Researcher: The target is a DUF86 domain-containing protein from Bacteroidota: MSERSVFFLLGDIKESIDNIISFTEGLTFEQYSTDIKTVHAVQHNFMIIGEAVARIPDSYKAQHPHINWRQIKDFRNIIVHDYFGIDSNIVWDIIQHNIPHLLTDITQLLESKQE

The starting minibinder is: MSEEEREERLRAIERLYRAIFDLKVAVAEALFREIRAVNRAIRRYRREGGEEADEVIRALRRLKKALEEFLGAVDEMFDEAFDEVDELEEEVEQ

Co-folded model of the target and the binder:
Amino acid sequence: MSERSVFFLLGDIKESIDNIISFTEGLTFEQYSTDIKTVHAVQHNFMIIGEAVARIPDSYKAQHPHINWRQIKDFRNIIVHDYFGIDSNIVWDIIQHNIPHLLTDITQLLESKQE
Amino acid sequence: MSEEEREERLRAIERLYRAIFDLKVAVAEALFREIRAVNRAIRRYRREGGEEADEVIRALRRLKKALEEFLGAVDEMFDEAFDEVDELEEEVEQ
Repeated sequence: MSERSVFFLLGDIKESIDNIISFTEGLTFEQYSTDIKTVHAVQHNFMIIGEAVARIPDSYKAQHPHINWRQIKDFRNIIVHDYFGIDSNIVWDIIQHNIPHLLTDITQLLESKQE
Repeated sequence: MSEEEREERLRAIERLYRAIFDLKVAVAEALFREIRAVNRAIRRYRREGGEEADEVIRALRRLKKALEEFLGAVDEMFDEAFDEVDELEEEVEQ
């Protein structure tokens, strides 16, 4: 996989993160969890993140060991459980606490590739 | 080949990556929704109980296993598709 293709995958991840933040900004958990359209849109974007990370080569991930790639890939597994009707509190916790750190990490990777 | 021709081929490859990626996401989401529906049905029959419910639950578990195996096969097929696109990209970069 080329550096150009990895750059597009990182762009997909960032766009999906931006969407998740935008869709949930200003909401309480109750507002989020009862708005089925927003829940589905968030789930879709988490699926994109998980699939994009799965496509990134292990060799690239090894060059950036400070990023918890396994944790990011686990978002897909958590979304699978959410699709199965398991408590959406876990997804909300990820949005509030993990997504801001992921945004920082992905933004830094994209900025280093633009040079 | 000219730089303009190379750029056109790379853009076509990027569109192909996008199409394959989007299709994989759509198929995965559809399978997850079906597995979710099966899990809900199993929970309902457990609450009803009885020998007939147990027979339905066993059938539903077989269906769930088949869907999970199909999801794994889909992942493998898409990996092969991505590998073919990677080969096309490498040919352009030579």

Modeller: Every structure and binding outcome here is computed rather than measured.

Researcher: Which way does E7D/E89K in the binder shift affinity?

Modeller: Downward, in the prediction. The shorter Asp7 loses the salt bridge to target Arg4, while Lys89 keeps the hydrogen bonds to target Ser2 and Ser5. Binder Leu10 also leaves Arg4. Neither edit can be blamed alone.

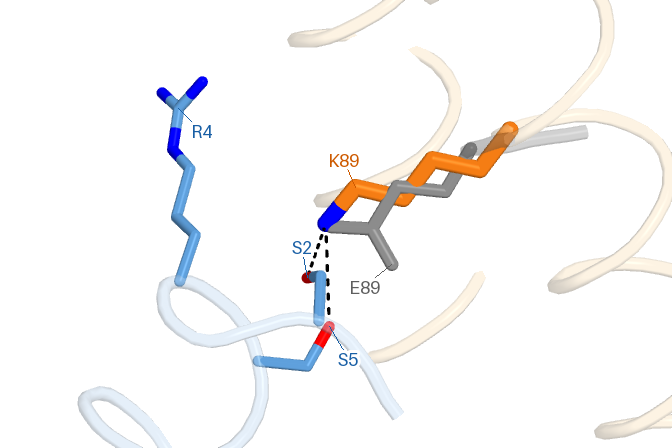
E89K near target Ser2, Arg4 and Ser5, with the old side chain gray, the new orange and the target blue. The close-ups each come from a single predicted structure, whose polar contacts are dashed; the text follows the consensus of the predictions, so the two can differ.

Researcher: Does D75S gain or lose affinity?

Modeller: Neither; predicted affinity is about the same. Ser75 gives up a salt bridge to target Arg76, so that pairing seems dispensable. The starting design stays.

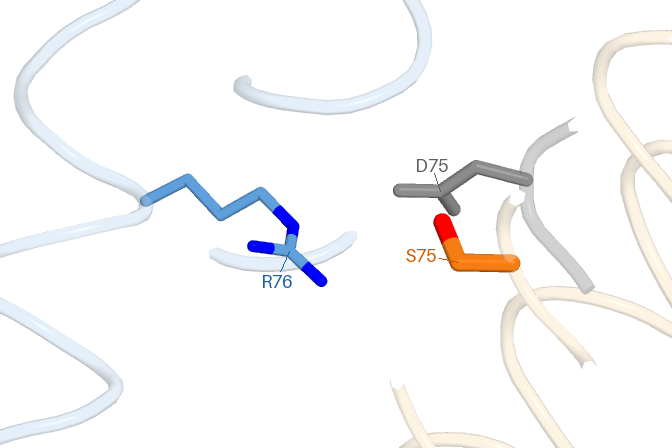
D75S beside target Arg76.

Researcher: What would you expect R43Y to do to binding?

Modeller: Strengthen it, by prediction. Binder Arg43 only grazes target Phe84, whereas Tyr43 rests against both Tyr83 and Phe84. A ring plausibly suits this aromatic patch better than a flexible, charged chain. This becomes the best design so far.

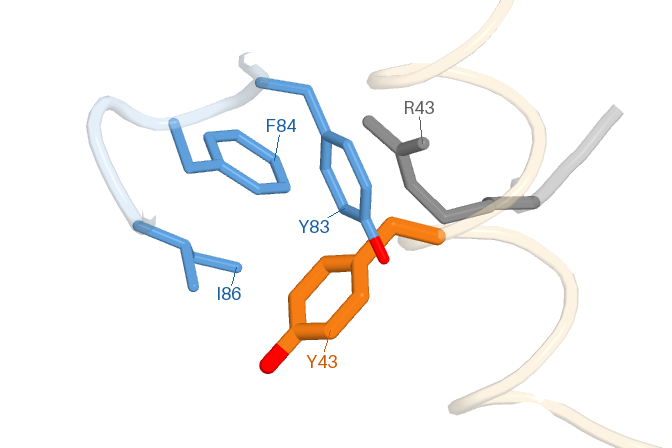
R43Y with target Tyr83, Phe84 and Ile86.

Researcher: Building on that, where does N39I/D75W move affinity?

Modeller: Predicted affinity drops. Binder position 39 shifts from target Tyr83 to Phe84, which binder Tyr43 no longer contacts, and Trp75 loses the bridge to target Arg76. Serine loses that bridge harmlessly, so the cost may lie in isoleucine or in tryptophan's bulk.

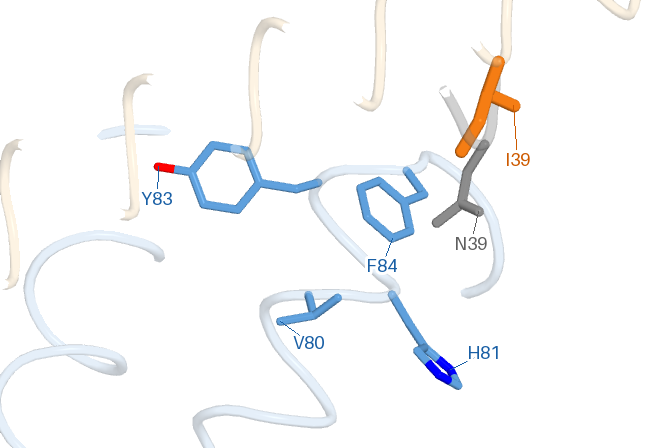
N39I with target Val80, His81, Tyr83 and Phe84.

Researcher: Is R11Q a gain or a loss?

Modeller: Neither; modelled affinity holds. Binder Arg11 hardly reaches target Arg4 and Gln11 makes no lasting contact, so little seems at stake.

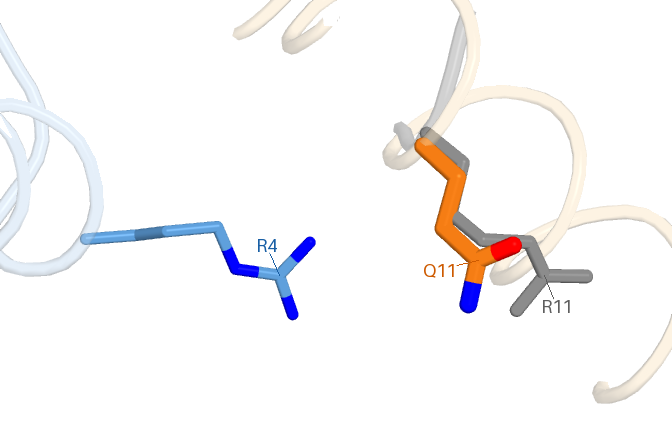
R11Q near target Arg4.

Researcher: What should F32M do to binding?

Modeller: Probably nothing, the prediction says. Binder Phe32 lies against target Val80, and Met32 reaches Met47 and Arg76 as well. A flexible hydrophobic chain apparently substitutes for the ring without improving on it, so Phe32 stays.

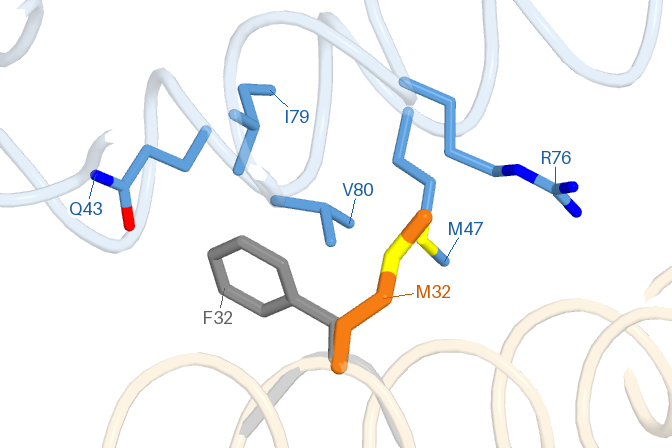
F32M among target Met47, Arg76, Ile79 and Val80.

Researcher: In which direction does Y43L/E89K take affinity?

Modeller: Downward, as computed. Leu43 loses hold of target Tyr83 and Phe84. Lys89 bonds to target Ser2 but not Ser5, and binder Glu7 loses its bridge to target Arg4. Either edit could be responsible.

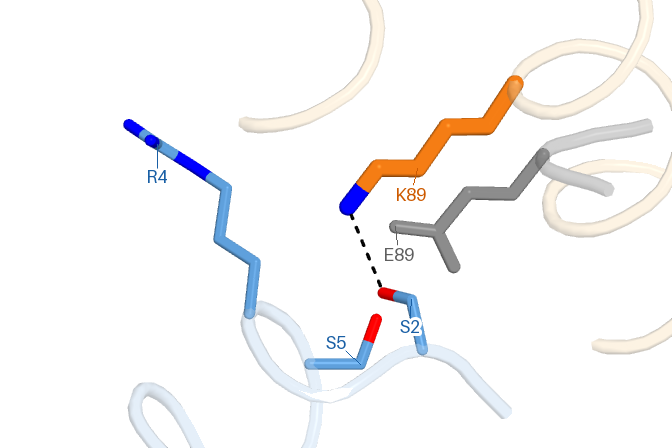
E89K beside target Ser2, Arg4 and Ser5.

Researcher: Does V25P gain or lose against the best design so far?

Modeller: It loses predicted affinity. Binder Val25 sits against target Glu51, while Pro25 only brushes target Met47. Proline lacks the backbone hydrogen a helix needs, so it may also distort the first helix.

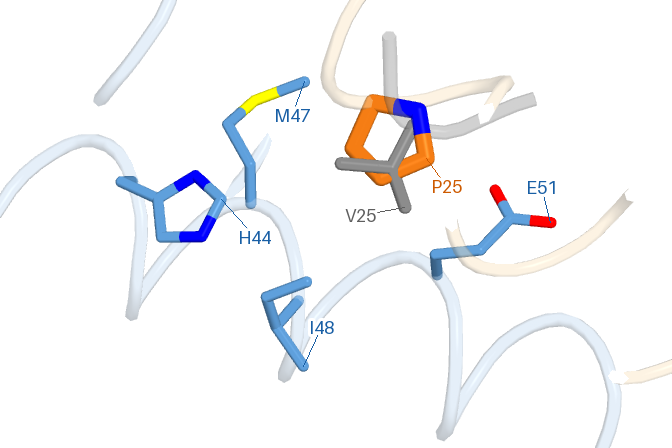
V25P with target His44, Met47, Ile48 and Glu51.

Researcher: What do you expect from E29I?

Modeller: Weaker binding is expected. Like Glu29, Ile29 presses against target His44 and Met47, but it cannot hydrogen-bond to His44. Losing that bond with nothing in return is the likely cost.

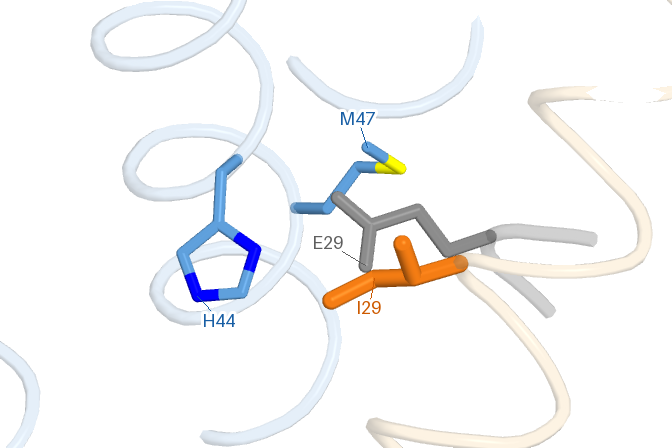
E29I beside target His44 and Met47.

Researcher: Which way does Y43F/F82Y shift affinity?

Modeller: Neither way, in the prediction. Phe43 still meets target Tyr83 and Phe84, and Tyr82, on the second helix, still lies against target Arg55. Both rings seem to keep their roles, and neither edit is carried forward.

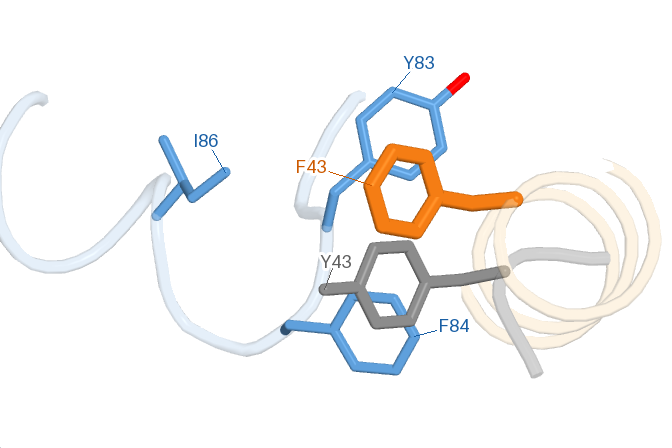
Y43F with target Tyr83, Phe84 and Ile86.

Researcher: Does E29Y gain or lose affinity?

Modeller: Neither; computed affinity is conserved. Tyr29 lacks the hydrogen bond to target His44, but keeps the packing there and on Met47, and extends to Ile79. That added surface may supply the compensation isoleucine lacks. The binder keeps Glu29.

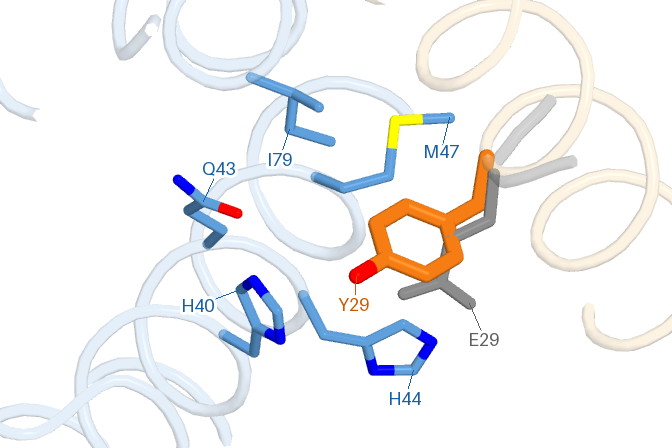
E29Y among target His44, Met47 and Ile79.

Researcher: What would Y43F do by itself?

Modeller: Little or nothing to predicted binding. Phe43 keeps target Phe84, though here it lets go of Tyr83. The ring appears to matter more than the hydroxyl, and the binder retains Tyr43.

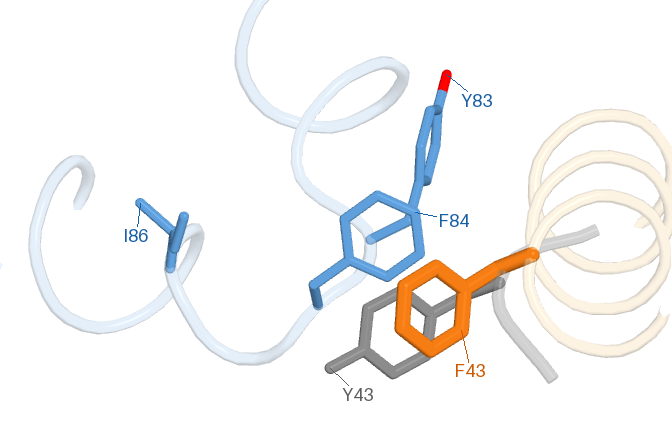
Y43F beside target Tyr83, Phe84 and Ile86.

Researcher: Where does R40K/E68A move affinity?

Modeller: Upward; predicted affinity rises, and both edits are kept. Binder Arg40 touches target Tyr83 and Phe84, Lys40 only Tyr83, and binder position 68 has no stable contact either way. Binder Glu29 gains target Ile79, but Tyr43 loses target Phe84. The contacts do not explain this gain.

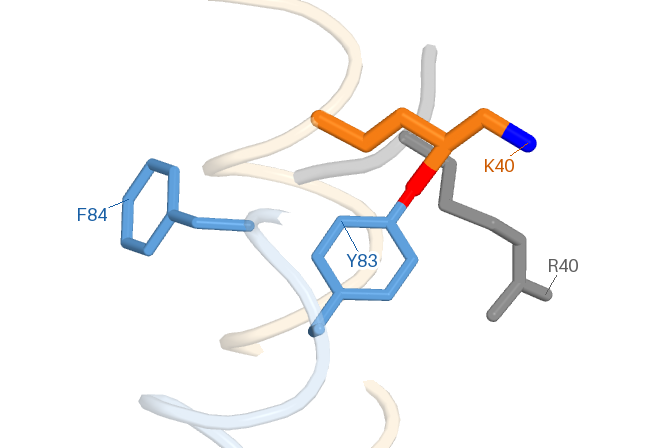
R40K near target Tyr83 and Phe84.

Researcher: Does E14M/F32L gain or lose against that design?

Modeller: It gains modelled affinity and becomes the best design so far. Met14 trades a salt bridge with target Arg4 for packing against it, and keeps target Phe8. Binder Tyr17 and Arg18 now also meet Phe8, suggesting a snugger cover over that ring. Leu32 keeps target Arg76 and Val80 but releases Met47 and Asn77. This step cannot separate the two edits.

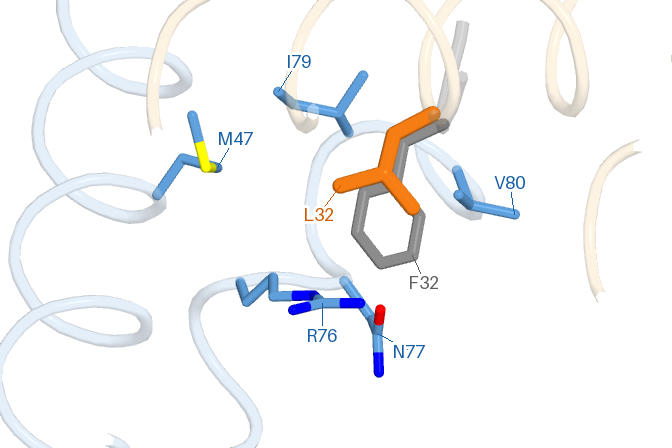
F32L among target Met47, Arg76, Asn77 and Val80.

Researcher: What would you expect L32D/R36L to do?

Modeller: Weaken predicted binding greatly. Asp32 forms a salt bridge with target Arg76, but places a charge against hydrophobic Val80, where shedding water is probably costly. Leu36 exchanges target Ile79 for His81 while keeping Tyr83, and may share the blame.

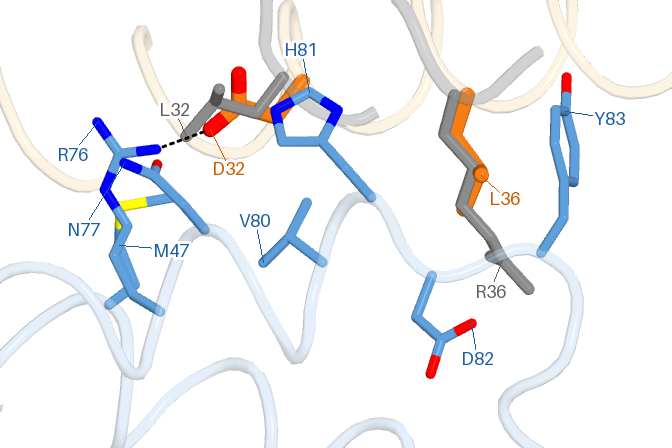
L32D and R36L with target Arg76, Val80, His81 and Tyr83.

Researcher: Which way does R18I/R36P shift affinity?

Modeller: Steeply downward, as predicted. Ile18 keeps target Phe8 but loses the salt bridge to Asp12. Pro36 touches target Val80 and Tyr83 instead of Ile79 and Tyr83, and may bend the first helix. Both edits could contribute.

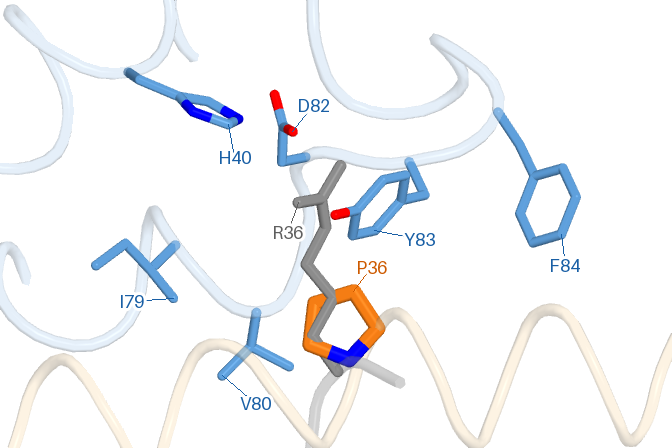
R36P among target Ile79, Val80, Tyr83 and Phe84.

Researcher: Does D79K/E89Y gain or lose affinity?

Modeller: It loses a great deal of predicted affinity. Beforehand, binder Asp79 pairs with target Arg55, and Glu89 bonds to target Ser2, Ser5 and Arg4. The variant cannot be placed reliably on the target, so its contacts are unknown. Removing both acids and putting lysine near Arg55 plausibly spoils the charge match.

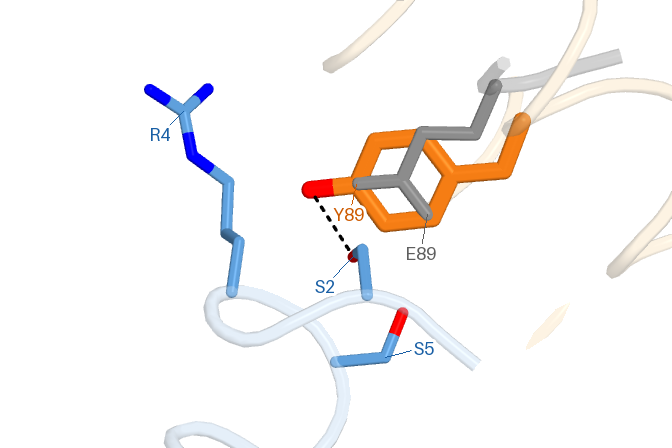
E89Y with target Ser2, Arg4 and Ser5.

Researcher: Which design is best overall?

Modeller: The one carrying E14M/F32L/R40K/R43Y/E68A, predicted to bind far better than the start: MSEEEREERLRAIMRLYRAIFDLKVAVAEALLREIRAVNKAIYRYRREGGEEADEVIRALRRLKKALAEFLGAVDEMFDEAFDEVDELEEEVEQ

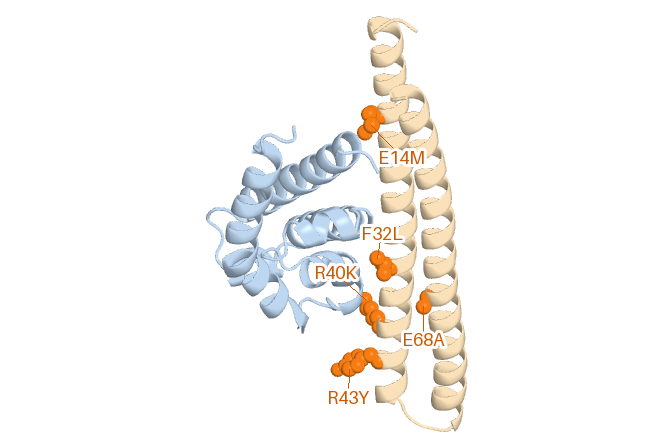
The final complex, with the target pale blue, the binder pale orange and the changed side chains as orange spheres.

Researcher: What does this target want from a binder?

Modeller: The predictions favor a largely hydrophobic face on the first helix. Binder Met14 and Tyr17 cover target Phe8, Phe21 meets target Leu9, Ile48 and Ala52, and Val25 meets target Met47 and Glu51. Binder position 32 accepts phenylalanine, methionine or leucine against target Val80. Position 29 favors glutamate bonding to target His44, or tyrosine with its broader packing. An aromatic ring is favored at binder position 43, although its contacts with target Tyr83 and Phe84 do not persist in the final model.

Around that face, they favor complementary charges: binder Arg18 for target Asp12, second-helix Asp79, Asp83 and Asp86 for target Arg55, and Glu89 for target Arg4 and the neighboring serines.

They disfavor proline in the first helix and isoleucine at binder position 29. On the evidence of paired edits only, they also argue against an acid at 32, losing the arginines at 18 and 36, and replacing the acids at 79 and 89.